# Tuning an antibody against ribosomal protein uS17

The target is bacterial uS17, a protein of the small ribosomal subunit: MSEEVSNTTTAPERERNLRKTRVGEVVSSAMDKTIVVRTVTRVPHPKFGKITKMVKKFYVHDEKNEAKVGDRVSIAETRPLSRLKRWRLVEILKH

The starting binder is an antibody Fv with a heavy and a light chain: VH: QITLKESGPTLVKPTQTLTLTCTFSGFSLSSSDILVSWIRQPPGKALEWLASIGYDDGTYNNPSLKSRLTVTKDTSKNQVVLTMTNMDPVDTATYYCARELFVLGSHIILDVWGQGTLVTVSS VL: DIQMTQSPSSLSTSVGDRVTITCRASQGILEYLAWYQQKPGKAPKLLIYAADNLQSGVASRFSGSGSGTDFTFTISSLQPEDVATYFCQQTDTEVPTFGQGTKLEIK

The predicted pose of the binder on its target:
Amino acid sequence: MSEEVSNTTTAPERERNLRKTRVGEVVSSAMDKTIVVRTVTRVPHPKFGKITKMVKKFYVHDEKNEAKVGDRVSIAETRPLSRLKRWRLVEILKH
Amino acid sequence: QITLKESGPTLVKPTQTLTLTCTFSGFSLSSSDILVSWIRQPPGKALEWLASIGYDDGTYNNPSLKSRLTVTKDTSKNQVVLTMTNMDPVDTATYYCARELFVLGSHIILDVWGQGTLVTVSS
Amino acid sequence: DIQMTQSPSSLSTSVGDRVTITCRASQGILEYLAWYQQKPGKAPKLLIYAADNLQSGVASRFSGSGSGTDFTFTISSLQPEDVATYFCQQTDTEVPTFGQGTKLEIK
């Protein structure tokens, strides 16, 4: 019984609490309907003001198993599907 | 200001069901970034995560313990309850509840712990 | 499950010494690692998260470093109140796992 509702797009967000989006690279797609996406964010250091890189890893729902390692993808927050899987695939970006 | 405290029996016989209550204050389960976790530590051994429960109806159990664990909450009382069935002497441990937070967007921490309660399983 | 291996298992050293404890993950976990202090008879206390971020209210003599599989926890100058067992924890996967701990004593 693995049939899922294909319309997993959330209802339109409330106007003041939009779901966050991120862009990153797929670094794993071995799990069923789950990809691991790595993002790199450049942020100012809170004490010294210089820019630092922050690397983060996100567990992302890929309903159709369409993303592959190396793809650049857009992801968005969703209700938790597991303890760590709190994002969904929005689109696979070109080059 | 933030506290958690475990309560329940300290001696349990093999095959019995353990029920522990975590009573917390100074915070609430108000967003998906805040959970209460149950962790145990057998004497002289490493800590083991058991389960977490959050704002919504989401509960998360360690698969190694399968269906032995049930976690429920009563938000009006700021309480979380762990139920663990079919206790065995190997389950003798200090049981903790802790506040679990998501920080920096993706990191999990257990930033405040209860004092713990030793549960002995002995025939 | 990711196995976390700490080294050494115990350590005895003098007040004022630099203490170094290592933690190795069985697979890469980026910076998804925390360090806890557990004094005898007490619950763990969070010291460091995301490998190198000091928790609020924690003394600056504590620090962490590393990424991937190899992580280091350091006490720059050991104090008497630092007698405890220290644990690492990975938080990269759905089942967080802990190292077995390093017991730190003062000679």
């Amino acid at each position: 019984m693995s049939e899922e509702v294909s319309n997993t797009t959330t209802a339109p967000e409330r106007e003041r609490n939009l779901r966050k989006t991120r862009v990153g690279e797929v670094v794993s797609s071995a799990m069923d309907k789950t990809i691991v996406v790595r993002t790199v964010t450049r942020v100012p250091h809170p004490k010294f003001g210089k820019i630092t890189k922050m690397v983060k890893k996100f567990y992302v729902h890929d309903e159709k198993n369409e993303a592959k390692v190396g793809d650049r993808v857009s992801i968005a927050e969703t209700r938790p599907l597991s303890r760590l899987k709190r994002w969904r695939l929005v689109e696979i970006l070109k080059h | 200001q933030i506290t958690l405290k475990e309560s329940g029996p300290t001696l349990v016989k093999p095959t019995q069901t353990l029920t522990l209550t975590c009573t917390f204050s100074g915070f609430s389960l108000s967003s998906s970034d805040i959970l209460v976790s149950w962790i145990r530590q057998p004497p002289g051994k490493a800590l083991e995560w058991l389960a977490s429960i959050g704002y919504d109806d989401g509960t998360y159990n360690n698969p190694s313990l399968k269906s032995r664990l049930t976690v429920t909450k009563d938000t009006s009382k700021n309480q979380v309850v762990l139920t663990m069935t079919n206790m065995d002497p190997v389950d003798t441990a200090t049981y903790y509840c802790a506040r679990e937070l998501f920080v920096l967007g993706s990191h999990i921490i257990l930033d405040v712990w209860g004092q713990g309660t030793l549960v002995t399983v002995s025939s | 499950d990711i196995q976390m291996t700490q080294s050494p298992s115990s350590l005895s050293t003098s007040v004022g010494d630099r203490v170094t404890i290592t933690c190795r993950a069985s697979q890469g976990i980026l910076e998804y690692l925390a360090w806890y202090q557990q004094k005898p008879g007490k619950a763990p206390k969070l010291l460091i998260y995301a490998a190198d971020n000091l928790q609020s209210g924690v003394a600056s003599r504590f620090s962490g470093s590393g990424s991937g599989t190899d992580f280091t926890f350091t006490i720059s100058s050991l104090q008497p109140e630092d007698v405890a067992t220290y644990f690492c924890q990975q938080t990269d996967t759905e089942v967080p796992t802990f190292g077995q701990g390093t017991k730190l004593e003062i000679k």

The antibody meets two main stretches of the target. One is a loop from P80 to R86, where target R83 forms a salt bridge with heavy E100 and rests against heavy W49 and Y60. The other is a strand from V55 to Y59, where several light-chain residues gather around target K57. Numbering runs sequentially along each chain, with no antibody scheme applied.

Nothing here is measured in a lab: both the structures and the effects on binding are computed predictions. Each candidate is built from the best design so far and compared with it.

## Light E94W and light P96E

Both replacements sit in CDR-L3. Light E94 hydrogen bonds to target S82 and the backbone of R83 and L84, while light P96 lies against R83. Does pairing E94W with P96E reduce predicted affinity?

Yes, it reduces it sharply, and both are dropped. The antibody can no longer be placed reliably on the target, and this candidate alone cannot separate the two effects.

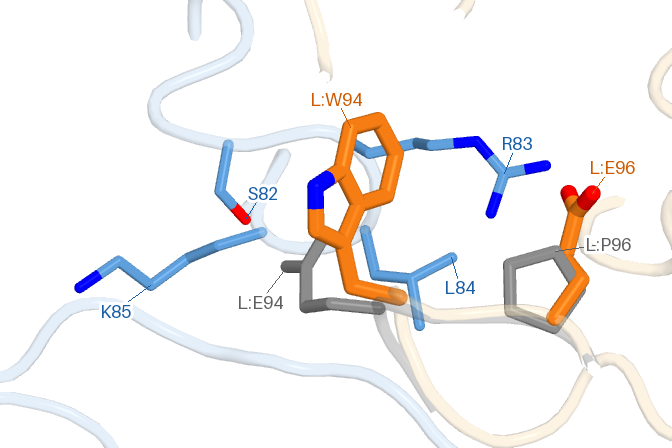
Light E94W and P96E overlaid on the earlier pose beside target S82 to K85, with old side chains gray, new ones orange and target residues blue. Only one of the repeated predictions is pictured each time, with dashes for its possible hydrogen bonds; only those that persist from model to model count as bonds in the text.

## Light E94W

Here light P96 stays, and only the glutamate bonded to the target loop changes. Would light E94W alone make a stronger or weaker binder?

Much weaker, the prediction says, again with no trustworthy pose, so E94 stays. Tryptophan is bulky and cannot accept hydrogen bonds as a carboxylate does, which probably costs the antibody its hold on the loop.

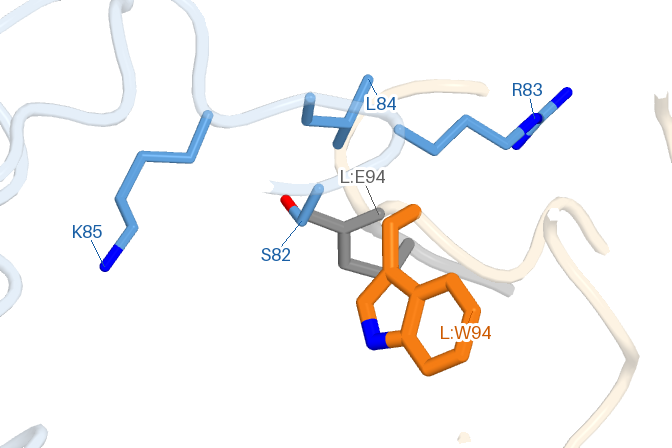
Light E94W overlaid on the earlier pose, beside target S82 to K85.

## Heavy I108L and light E94F

Heavy I108, in CDR-H3, touches target L84, part of the same loop that light E94 holds. Do heavy I108L and light E94F together make the binder stickier?

No, it is predicted to be less sticky, and the pair is set aside. The pose is too uncertain to read. Phenylalanine lacks glutamate's polar group, making it a plausible culprit, though its effect is not isolated.

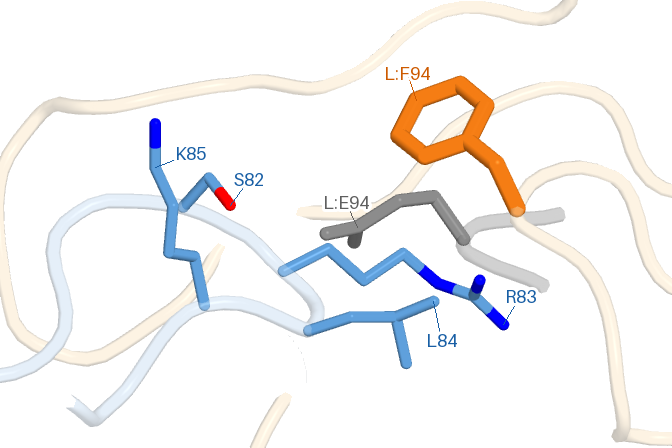
Light E94F beside target S82, R83, L84 and K85.

## Heavy I108L

Taken alone, heavy I108L just moves a branch in the side chain touching target L84. Is that a help, a hindrance or neither?

A help to predicted binding, and this becomes the best design so far. Leucine reaches both R83 and L84 on the target. Heavy Y55 and D56 now meet target P80, and heavy S106 meets F58, although light E94 loses its packing against R83. Leucine's shape seems to let the heavy chain settle more closely.

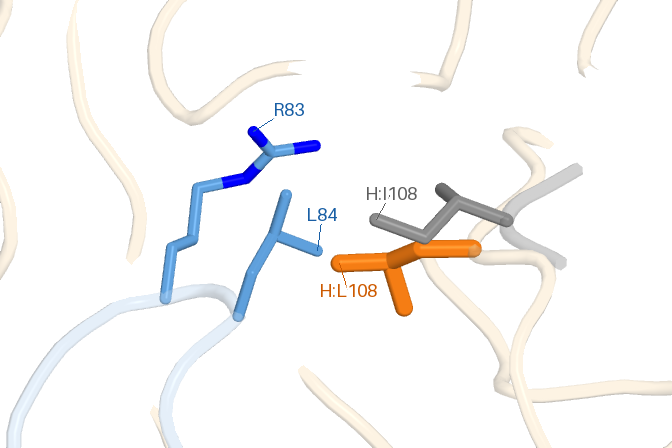
Heavy I108L next to target R83 and L84.

## Heavy L108W

Heavy L108 now nestles against target R83 and L84. What is the expected outcome of heavy L108W?

Probably greatly diminished binding, so leucine is retained. No dependable pose emerges, but a space that suits leucine may simply be too small for tryptophan's rigid double ring.

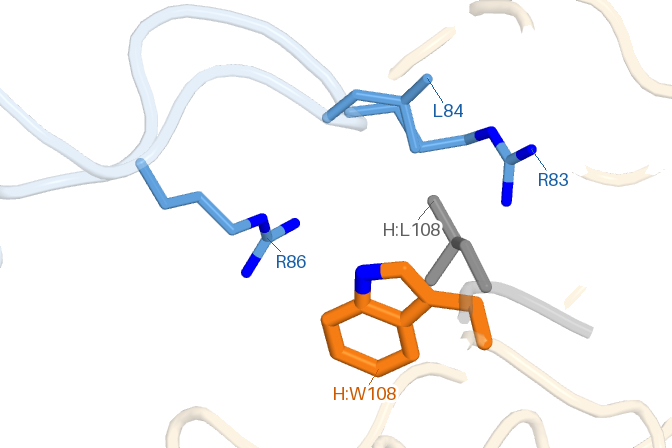
Heavy L108W with target R83, L84 and R86.

## Heavy S32D

Heavy S32, in CDR-H1, hydrogen bonds through its backbone to target R86. Does S32D reduce predicted affinity?

No, it leaves it about as it is, and serine stays. Aspartate keeps the backbone bond but finds no salt bridge, which may explain why adding negative charge does little even against this basic target.

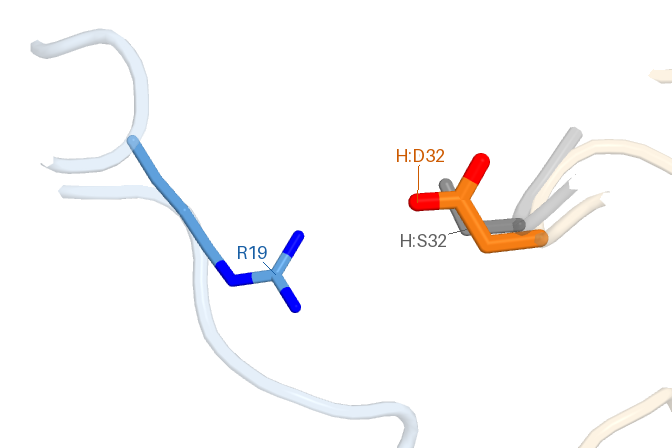
Heavy S32D shown with target R19.

## Heavy S106L

Heavy S106 is a small CDR-H3 residue lying against target F58. Would S106L give a stronger or weaker binder?

Weaker, by prediction, so it is not kept. Leucine still touches F58, but nearby heavy L104 loses its backbone hydrogen bond to target K56. The added bulk may nudge CDR-H3 away from the strand.

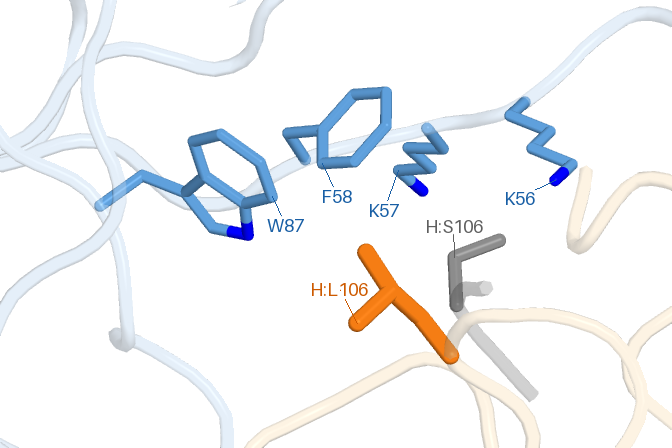
Heavy S106L among target K56, K57, F58 and W87.

## Heavy S106Y

Heavy S106Y puts an aromatic ring in place of that same serine beside target F58. Does it make the binder stickier?

No, far less sticky in the prediction, and serine remains. Tyrosine contacts target K56 and F58, but the bond from heavy L104 to K56 disappears again, and heavy D56 leaves target P80. Taken with leucine, this suggests that larger side chains here disturb more than they add.

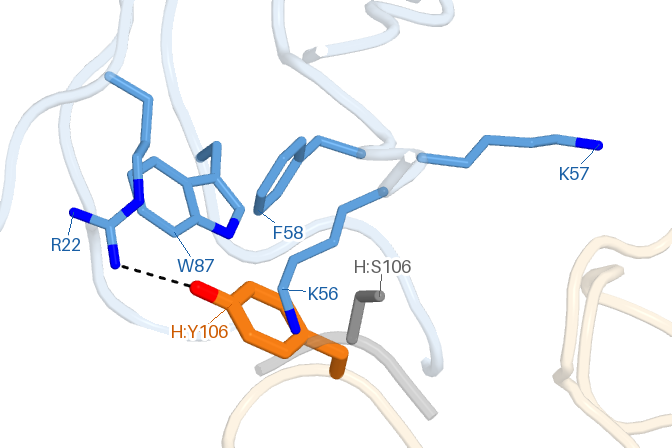
Heavy S106Y among target R22, K56, K57, F58 and W87.

## Light P96Y

Light P96 is among the residues surrounding target R83. Is P96Y a help, a hindrance or neither?

A major hindrance to predicted binding, so proline stays. The candidate has no clear position on the target. Tyrosine might crowd R83, or CDR-L3 might need proline's constrained backbone to hold its shape.

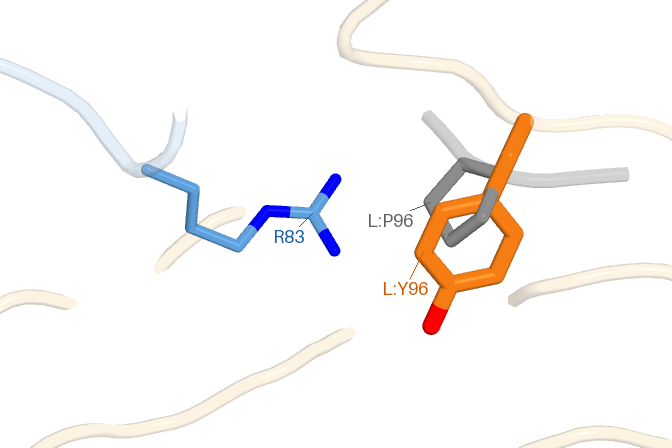
Light P96Y beside target R83.

## Heavy Y55L

Heavy Y55, in CDR-H2, leans on target P80. What is the expected outcome of Y55L?

Probably unchanged binding, and tyrosine is kept. Leucine makes no consistent contact with the target, and heavy D56 also loses touch with P80. These contacts therefore appear to contribute little.

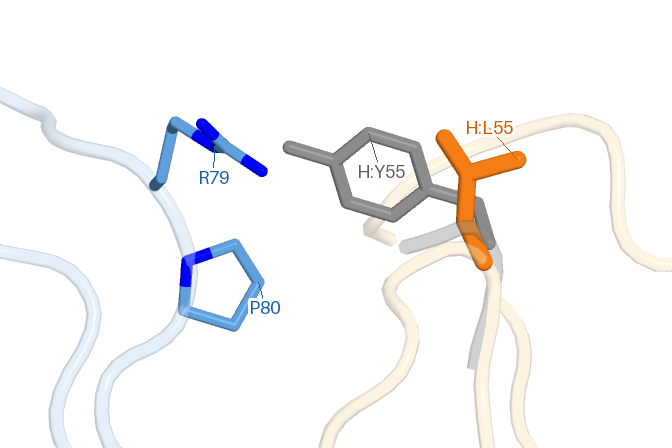
Heavy Y55L near target R79 and P80.

## Light D92Y

Light D92, in CDR-L3, forms a salt bridge with target K57 and hydrogen bonds through its backbone to Y59. Does D92Y reduce predicted affinity?

No, it stays about the same, and the replacement is not adopted. Tyrosine gives up the salt bridge but still lies against K57, and its backbone bonds to both K57 and Y59. The charge pair may be dispensable, or the new bond may offset its loss.

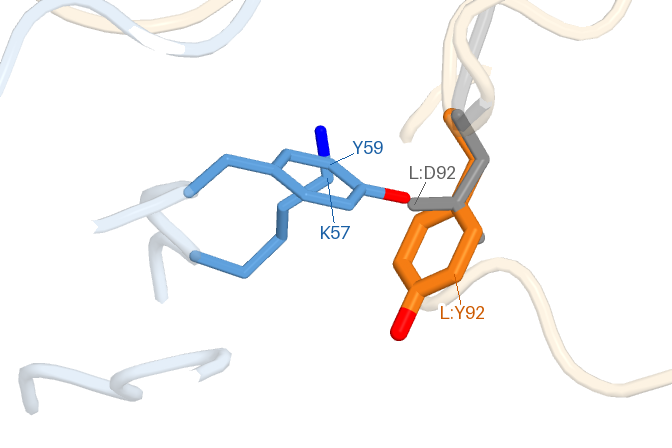
Light D92Y with target K57 and Y59.

## Light Y32F

Light Y32, in CDR-L1, rests on target K57 and hydrogen bonds to its backbone. Would Y32F, which removes only the hydroxyl, give a stronger or weaker binder?

Much stronger, according to the prediction, making this the best design so far. Phenylalanine sits against target K57 and Y59, and the surrounding interface rearranges. Heavy L104 and S106 now pair backbone to backbone with K57, and S106 also bonds to the backbone of Y59. In exchange, heavy L104 releases target K56, and light L30 and D92 lose their packing against K57.

A likely reading is that the hydroxyl occupies a piece of target backbone that CDR-H3 can use to better effect. A hydrogen bond can be costly if it blocks a better arrangement.

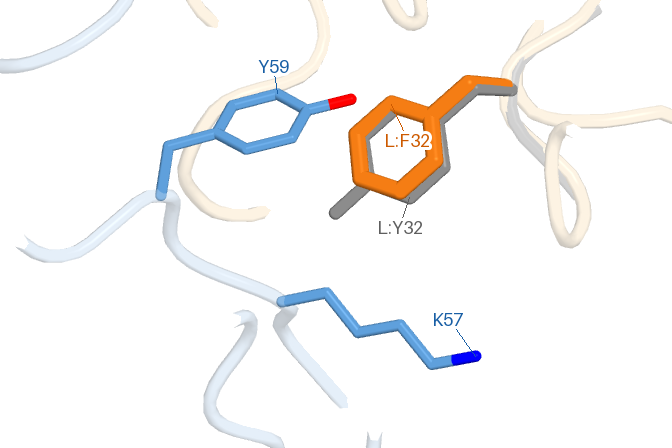
Light Y32F beside target K57 and Y59, with the old binder overlaid on the new pose.

## Heavy F102R and light D92F

Heavy F102, in CDR-H3, lies against target R86, while light D92 now hydrogen bonds to target Y59. Do heavy F102R and light D92F make the binder stickier?

Yes, it is predicted to be stickier, and both join the best design so far. The arginine bonds to the backbone of target R83 and still touches R86, despite their like charges. The phenylalanine reaches target M31 and keeps the backbone bond to Y59. Heavy S106 gains a bond to the K57 backbone and leaves F58. The gain could come from the new polar contacts, the hydrophobic one or both, since neither replacement is tested alone.

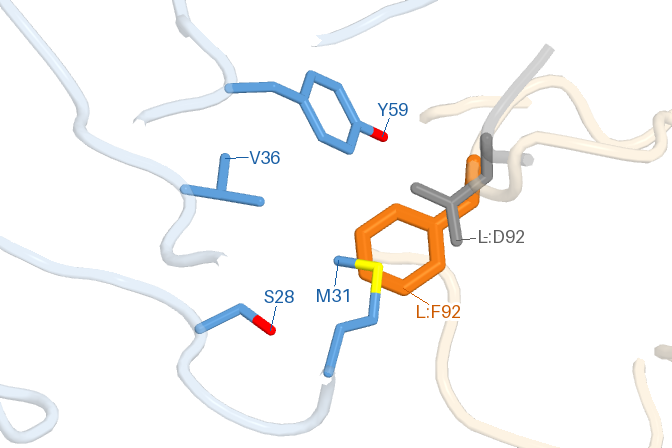
Light D92F among target S28, M31, V36 and Y59.

## Heavy S52R

Heavy S52, in CDR-H2, only grazes target R83. Is S52R a help, a hindrance or neither?

A severe hindrance in the prediction, so serine stays. With no credible pose to inspect, one can only infer that a long, positive side chain crowds or repels R83 in its enclosed position.

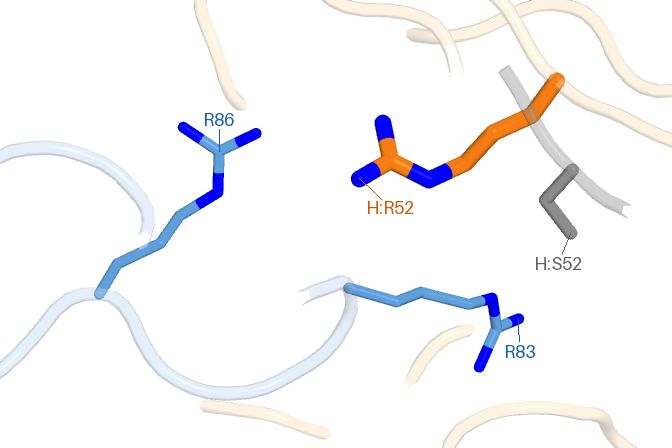
Heavy S52R near target R83 and R86.

## Light L30Y

Light L30, in CDR-L1, currently touches target V36 and K57. What is the expected outcome of L30Y?

Probably diminished binding, and leucine is retained. Tyrosine hydrogen bonds to target S28 and the backbone of V27 but leaves V36 and K57. Elsewhere, heavy S106 regains target F58 and light F92 settles against Y59. These additions apparently fail to repay the loss of leucine's nonpolar fit.

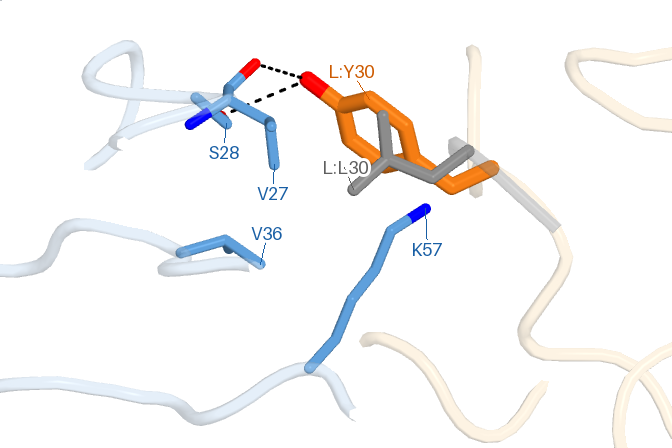
Light L30Y with target V27, S28, V36 and K57.

## Light E31D

Light E31, also in CDR-L1, lies along target K57 and forms a salt bridge with it. Does E31D reduce predicted affinity?

No, it leaves it essentially as is, and glutamate stays. The shorter aspartate loses the packing but preserves the salt bridge, while heavy S106 picks up target F58 and light F32 picks up V36. Either acid seems able to serve here.

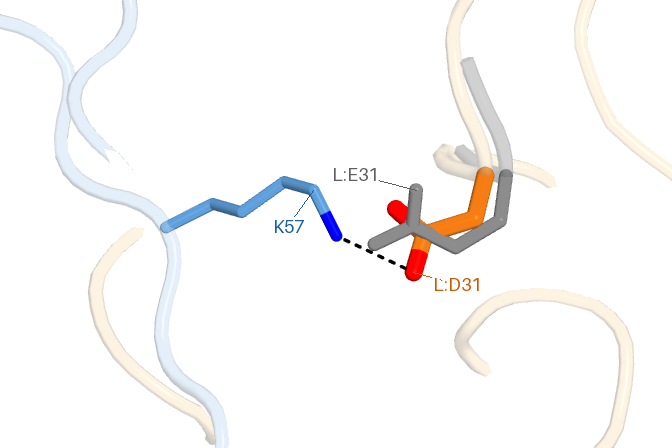
Light E31D beside target K57.

## The final design

The best design overall is: VH: QITLKESGPTLVKPTQTLTLTCTFSGFSLSSSDILVSWIRQPPGKALEWLASIGYDDGTYNNPSLKSRLTVTKDTSKNQVVLTMTNMDPVDTATYYCARELRVLGSHLILDVWGQGTLVTVSS VL: DIQMTQSPSSLSTSVGDRVTITCRASQGILEFLAWYQQKPGKAPKLLIYAADNLQSGVASRFSGSGSGTDFTFTISSLQPEDVATYFCQQTFTEVPTFGQGTKLEIK

It carries heavy F102R and I108L together with light Y32F and D92F. It is predicted to bind far better than the start, and its interface is modelled with confidence.

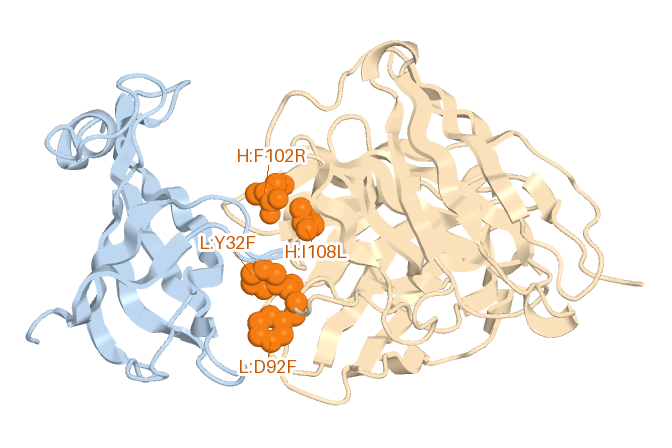
The whole final complex, with the target pale blue, the binder pale orange and side chains that differ from the start as orange spheres.

## What uS17 wants from a binder

At the target loop, the predictions favor a close fit around R83 and L84. Glutamate at light 94 bonds to the loop's backbone, while leucine at heavy 108 and proline at light 96 provide compact packing. Heavy E100, W49 and Y60 also surround R83, though no candidate varies them. Avoid aromatics at light 94 or 96, tryptophan at heavy 108 and arginine at heavy 52.

At the target strand, the predictions favor letting CDR-H3 pair with the backbone of K57. That goes with phenylalanine at light 32 and a small serine at heavy 106, where bulkier residues fare worse. Light 30 prefers leucine to tyrosine, and light 31 accepts either acid. Arginine at heavy 102 and phenylalanine at light 92 are favored as a pair.

Although uS17 is rich in positive charge, extra acidity does not automatically improve predicted binding. The favored side chains fit the available space and either bond to the target's backbone or leave a neighbor room to do so.